# An antibody Fv against a bacterial ankyrin repeat protein

The target is an ankyrin repeat domain-containing protein from the Terrabacteria group: MVTAAFWQACHGGQQRTAEYLLDKGADVDWIGYGSQTALDIARRSNADELVEWLRDRGARSSDEVQGN

The starting antibody Fv is: VH: EVQLVESGGDLVKPGGSLKLSCAASRFTFSKYQMSWVRQTPDKRLEWVATILYDGSETYYPDSVKGRFTISRDNAKNTLYLQMSSLRSEDTAMYYCARTWSTRLDYWGQGTSVTVSS VL: DVVMTQTPLSLPVSLGDQASISCRSSQSRDDSDGYSDLHWYLQKPGQSPKVLMYKVSNRASGVSDRFSGSGSGTDFTLKISRVEAEDLGVYFCSQNWLPPITFGAGTKLELK

Co-folded model of the target and the binder:
Amino acid sequence: MVTAAFWQACHGGQQRTAEYLLDKGADVDWIGYGSQTALDIARRSNADELVEWLRDRGARSSDEVQGN
Amino acid sequence: EVQLVESGGDLVKPGGSLKLSCAASRFTFSKYQMSWVRQTPDKRLEWVATILYDGSETYYPDSVKGRFTISRDNAKNTLYLQMSSLRSEDTAMYYCARTWSTRLDYWGQGTSVTVSS
Amino acid sequence: DVVMTQTPLSLPVSLGDQASISCRSSQSRDDSDGYSDLHWYLQKPGQSPKVLMYKVSNRASGVSDRFSGSGSGTDFTLKISRVEAEDLGVYFCSQNWLPPITFGAGTKLELK
Repeated sequence: MVTAAFWQACHGGQQRTAEYLLDKGADVDWIGYGSQTALDIARRSNADELVEWLRDRGARSSDEVQGN
Repeated sequence: EVQLVESGGDLVKPGGSLKLSCAASRFTFSKYQMSWVRQTPDKRLEWVATILYDGSETYYPDSVKGRFTISRDNAKNTLYLQMSSLRSEDTAMYYCARTWSTRLDYWGQGTSVTVSS
Repeated sequence: DVVMTQTPLSLPVSLGDQASISCRSSQSRDDSDGYSDLHWYLQKPGQSPKVLMYKVSNRASGVSDRFSGSGSGTDFTLKISRVEAEDLGVYFCSQNWLPPITFGAGTKLELK
């Protein structure tokens, strides 16, 4: 639930919400709907600051997590 | 090349139940979202169910919600669809499909389900 | 639900012709990055569907550069610059932006 909400916050470009949920223990590399990670989703939202923040926290793309 | 093979399709009466299987090979099944999509006799495609790679979330359209259950056994590389309270409009070819970046990038050959009196 | 409307439903062609298939969605995408989860699938006679194009304009692996996709908002187009026999079959567009995933009714590309 926390992890899915984190992923959804990144889908909406909601960085404050994403920060809160990560502090609550969300899995930053969880592969969400569409076989997409939070990093993949953030890139689609043109949220450059969120993308950089995720990278600073070690977030990976679905390709990186799946070894593609 | 990715391989998906559906089985378990049959002729059943309205109100009946049926469990479909999809055997996956030649890719790391446990890392991919999987879906069931059906093709009705009029050749239209209708999405039926989706399950995330880890089984943590499942999704259904209203037409099957409460009657169909998607599940997976990642140790056996197998996807399932449990169908109950079957209706004539559930008659279709049922495909399992792998999802990559929101697209259904590989589909099986299908298994046929007919619901008729 | 997002309704996907394809036109035409049947497209008779001669080999070598250019072909164009339209897909219109009942709702616009929210995605501000200029692409959407609009995909094209080809079902050849006697086969299951296979992904052809994804996210509007990207060709799936092994798909000829004779295929191109374009569009935004609610209007999307698949073009084949020079039809070959291997291209015959039914083309489906699909959206996967809003649940439920929905498909167009299909466009049958067939010889005159």

Numbering runs sequentially along each chain and follows no antibody scheme. The site centres on a target loop running from Trp30 to Gln36, where two aromatic residues, Trp30 and Tyr33, lie close to the accessible backbone of Gly34 and Ser35. Target helices add Arg44, facing the light chain, and Asp63 and Gln66, facing the heavy chain.

The structures and all effects on binding are a prediction model's presumably reasonable guesses, and none has been measured.

## Heavy-chain CDR-H2 and CDR-H1

The heavy-chain swap Y53M, in CDR-H2, is predicted to weaken binding. Tyr53 lies against target Trp30 and Ile31, and with methionine there the model cannot place the antibody reliably. A flexible side chain may be a poor substitute for a flat ring on this hydrophobic patch.

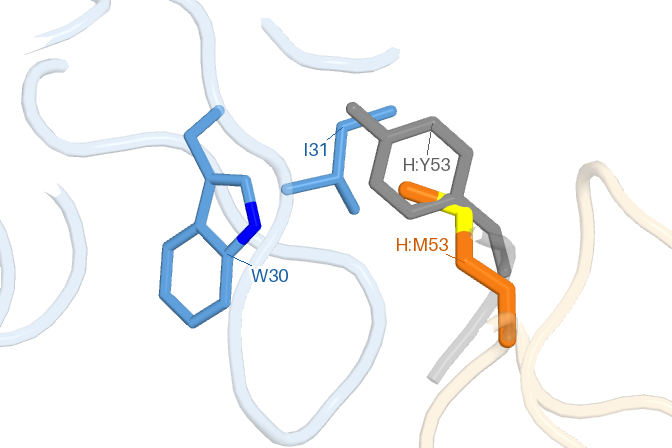
Heavy-chain Y53M, with the old side chain in gray, the new one in orange, and target Trp30 and Ile31 in blue. Only one of the repeated predictions is pictured each time, with dashes for its possible hydrogen bonds; the text follows the consensus of the predictions, so the two can differ.

Computed binding also goes down with heavy-chain Y53E. No trustworthy complex emerges, plausibly because glutamate both removes the ring and brings a charge up to target Trp30 and Ile31.

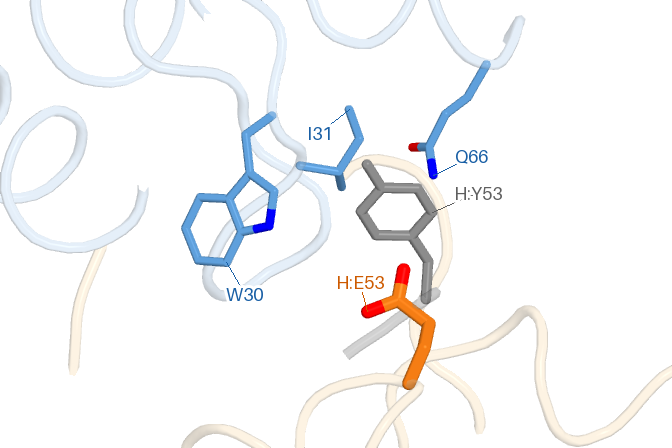
Heavy-chain Y53E with target Trp30, Ile31 and Gln66.

Heavy-chain Q33E, in CDR-H1, is predicted to strengthen binding, and this design becomes the parent sequence. Glutamate keeps glutamine's hydrogen bond to the backbone of target Gly34 and its main-chain bond to Ser35, while its packing shifts from target Tyr33 to Gly34. Elsewhere, heavy-chain Tyr32 gains contact with target Gln66, and light-chain Trp97 loses contact with target Arg44. A carboxylate may simply accept the backbone hydrogen bond better than an amide of the same length.

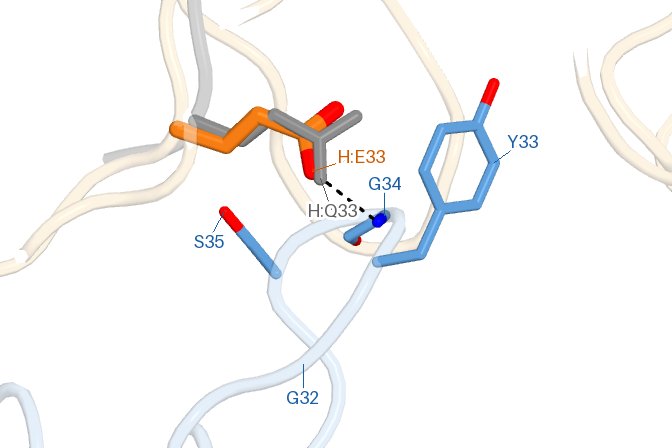
Heavy-chain Q33E beside the target loop from Gly32 to Ser35.

Next door, heavy-chain Y32P is far inferior by the score. Tyr32 rests on target Gln66 and hydrogen bonds to Asn68, whereas the proline design has no dependable docking. Proline gives up the ring and hydroxyl, and it may also distort the backbone that presents heavy-chain Glu33.

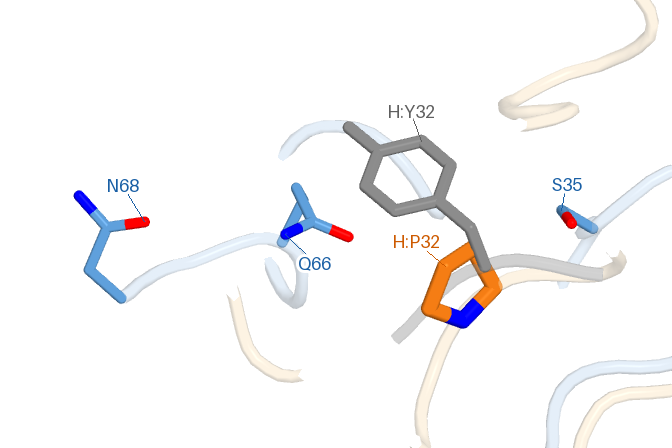
Heavy-chain Y32P with target Ser35, Gln66 and Asn68.

## Light-chain CDR-L1 and CDR-L3

With light-chain D37M, computed binding drops sharply. Asp37, in CDR-L1, forms a salt bridge with target Arg44 that neutral methionine cannot make. The new complex is too uncertain to read, but losing that charge pair is the likely cost.

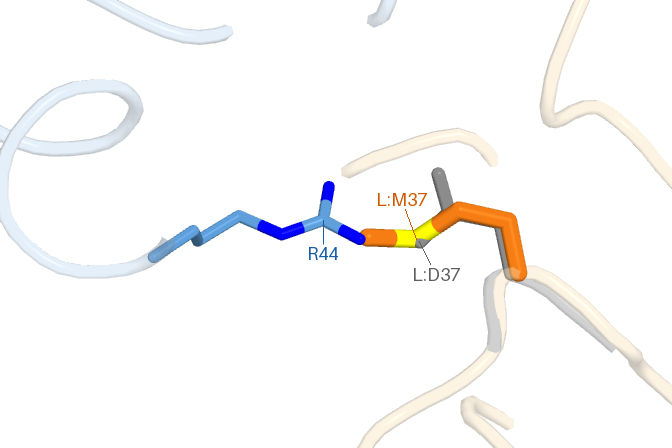
Light-chain D37M laid onto the parent's pose, with target Arg44.

Light-chain P99Y, in CDR-L3, is predicted to weaken binding greatly. Pro99 sits against the ring of target Tyr33, and after the swap the model settles on no clear arrangement. Tyrosine could crowd this spot, or the loop may need proline's rigidity.

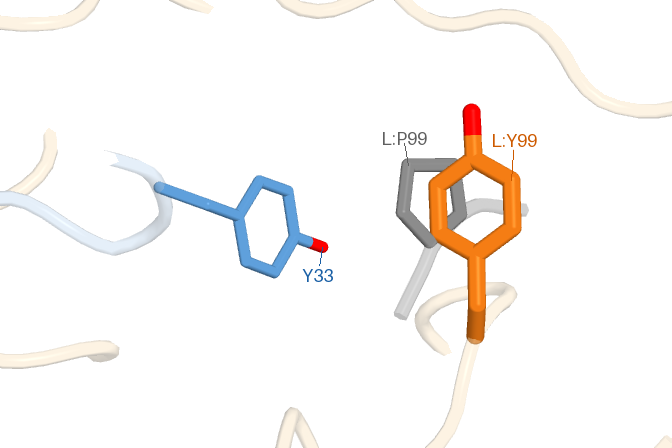
Light-chain P99Y with target Tyr33.

## Around the backbone of target Gly34 and Ser35

Heavy-chain E33R sends computed binding far below that of the parent sequence. Glu33 hydrogen bonds to the target's loop backbone, while the arginine design cannot be positioned with confidence. Arginine is longer and its side chain donates hydrogen bonds, which probably ill suits a place that accommodates the acceptors glutamine and glutamate.

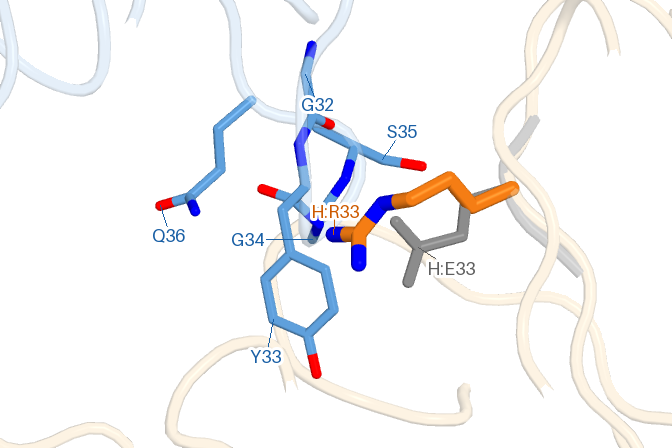
Heavy-chain E33R laid onto the parent's pose, with target Gly32 through Gln36.

The heavy-chain T99I design, altered in CDR-H3, is also much inferior by the score. Thr99 fits against target Gly34 and makes a main-chain hydrogen bond to Ser35. Isoleucine could in principle keep that bond, so I suspect its extra bulk or missing hydroxyl, though there is no reliable structure to check.

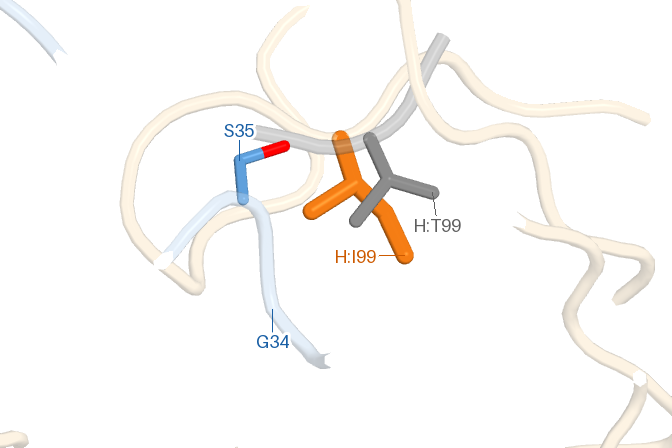
Heavy-chain T99I with target Gly34 and Ser35.

## Light-chain CDR-L2

Light-chain K55R leaves computed binding about unchanged, so the parent sequence keeps lysine. Lys55 lies near the like charge of target Arg44, and arginine makes no persistent target contact at all. Neither appears to contribute much directly.

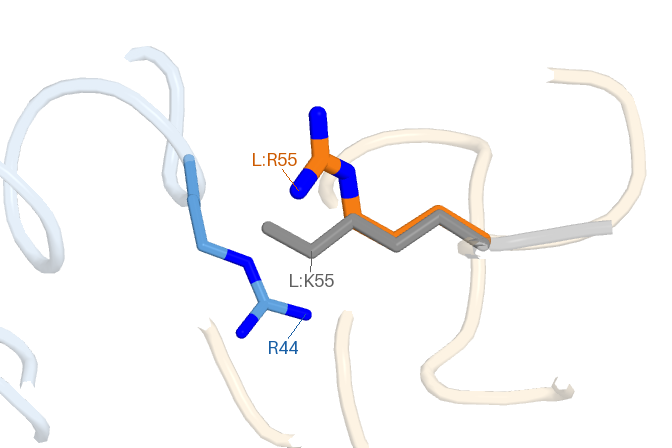
Light-chain K55R with target Arg44.

Reversing the charge with light-chain K55E is predicted to weaken binding severely. One might expect glutamate to turn repulsion from target Arg44 into attraction, yet the docking becomes uncertain. The contacts do not explain this result.

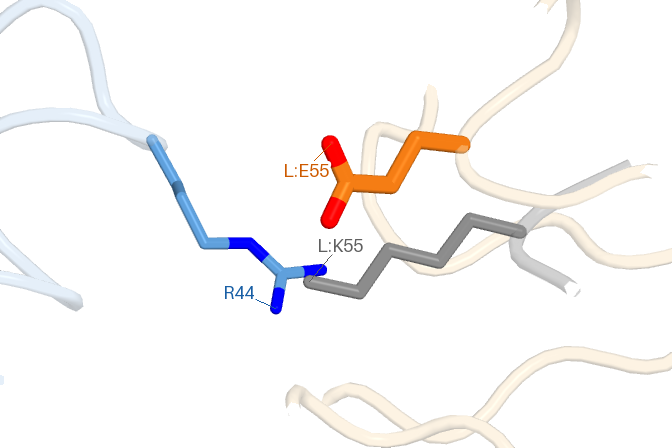
Light-chain K55E with target Arg44.

## The heavy chain along the target loop

Computed binding falls steeply with heavy-chain E33D. Aspartate keeps the charge but is one methylene shorter, and it yields no convincing complex. Taken with the other residues tried here, this suggests that the backbone of target Gly34 needs an acceptor held at just the reach of glutamate or glutamine.

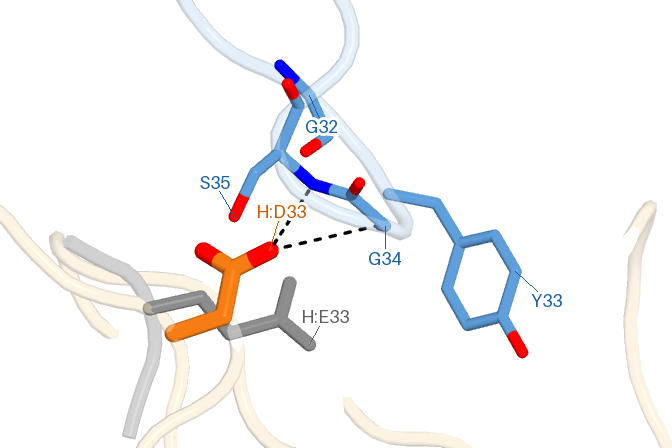
Heavy-chain E33D with target Gly32 through Ser35.

Heavy-chain Y53L is far inferior to the parent sequence by the score. Leucine is hydrophobic, but the model finds no secure fit to replace tyrosine's packing against target Trp30 and Ile31. Since methionine and glutamate also lose ground, the broad aromatic side chain seems to matter more than hydrophobicity alone.

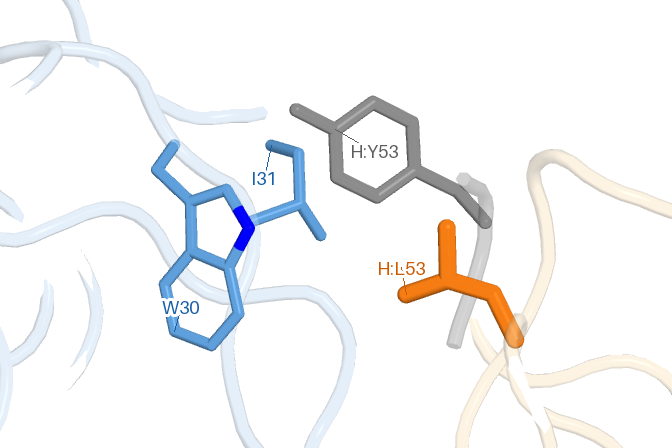
Heavy-chain Y53L with target Trp30 and Ile31.

Heavy-chain Y59F, also in CDR-H2, makes little difference to predicted binding and is not carried forward. Phenylalanine leans on target Tyr33 just as tyrosine does, so the hydroxyl looks dispensable.

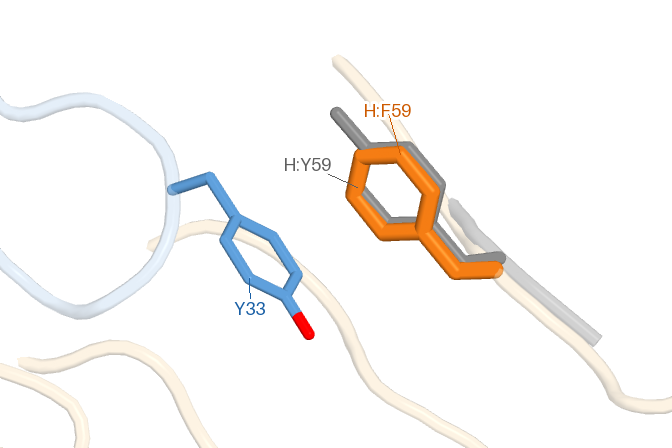
Heavy-chain Y59F with target Tyr33.

## CDR-H3 and the edges of the site

Computed binding goes up with heavy-chain W100R, which joins Q33E in the parent sequence. In CDR-H3, Trp100 spreads over target Ser62, Asp63, Gln66 and Asn68, all of them polar. Arginine instead forms a salt bridge with Asp63 and a hydrogen bond to Asn68, probably a better chemical match than a large, mostly nonpolar ring.

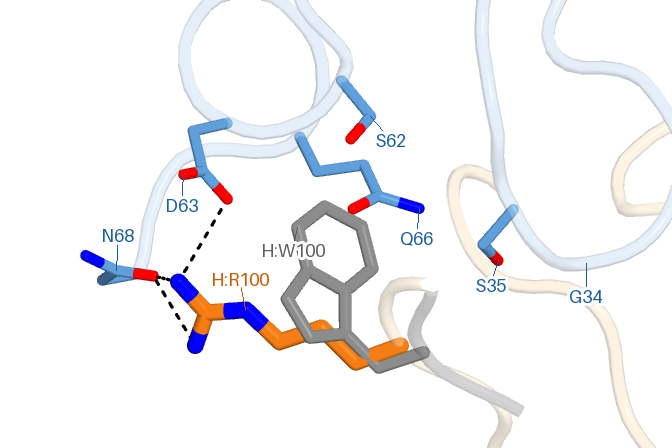
Heavy-chain W100R with target residues including Ser62, Asp63, Gln66 and Asn68.

Heavy-chain E57Y, in CDR-H2, is superior by the score and is kept as well. Glu57 only grazes target Ala4 and Trp30, whereas tyrosine settles against both, and heavy-chain Lys31 picks up a contact with target Val65. The ring presumably covers nonpolar surface that a carboxylate cannot use.

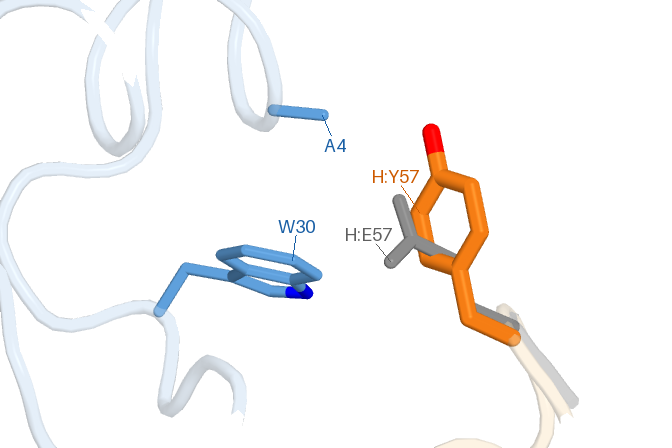
Heavy-chain E57Y with target Ala4 and Trp30.

Back in CDR-H3, heavy-chain T102I is predicted to weaken binding. Isoleucine retains threonine's backbone-to-backbone hydrogen bond with target Gly34 and its contact with Gln36, and even adds packing against Gly34. However, heavy-chain Ser101 loses its own backbone bond to target Gly34, and light-chain Asp33 loses contact with target Arg44. The larger side chain seems to gain local contact at the expense of the surrounding fit.

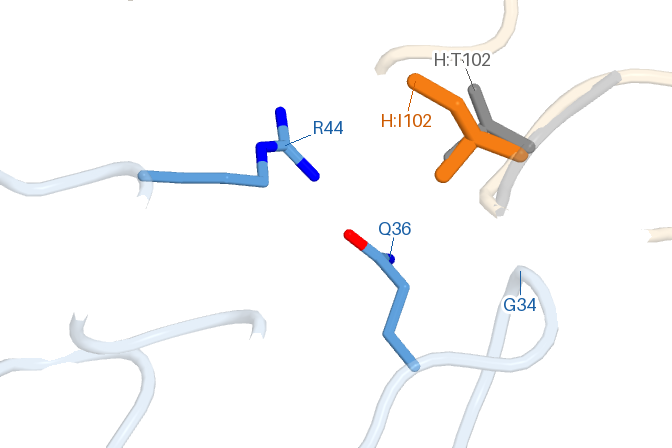
Heavy-chain T102I with target Gly34, Gln36 and Arg44.

## The whole interface

The best design carries heavy-chain Q33E, E57Y and W100R. It has a confidently modelled interface and is predicted to bind far better than the starting Fv.

Its sequence is: VH: EVQLVESGGDLVKPGGSLKLSCAASRFTFSKYEMSWVRQTPDKRLEWVATILYDGSYTYYPDSVKGRFTISRDNAKNTLYLQMSSLRSEDTAMYYCARTRSTRLDYWGQGTSVTVSS VL: DVVMTQTPLSLPVSLGDQASISCRSSQSRDDSDGYSDLHWYLQKPGQSPKVLMYKVSNRASGVSDRFSGSGSGTDFTLKISRVEAEDLGVYFCSQNWLPPITFGAGTKLELK

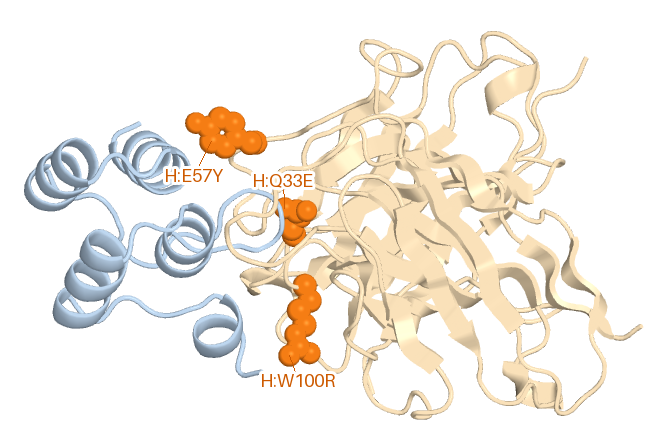
The final complex, with the target in pale blue, the antibody in pale orange, and the side chains changed from the start as orange spheres.

The predictions favor a binder that hydrogen bonds to the backbone of target Gly34 and Ser35. That calls for glutamate at heavy-chain 33 and a closely fitting CDR-H3, with heavy-chain Thr99, Ser101 and Thr102 in place. Around target Trp30 they favor aromatic rings at heavy-chain 53 and 57. Target Tyr33 is served by light-chain Pro99 and either tyrosine or phenylalanine at heavy-chain 59. On the flanks, heavy-chain Arg100 pairs with target Asp63, light-chain Asp37 pairs with target Arg44, and heavy-chain Tyr32 meets target Gln66 and Asn68.

On the heavy chain, the predictions argue against a shorter or positive side chain at 33, proline at 32, loss of the ring at 53, and isoleucine at 99 or 102. On the light chain, they disfavor losing the acid at 37, placing a bulky ring at 99, or reversing the positive charge at 55.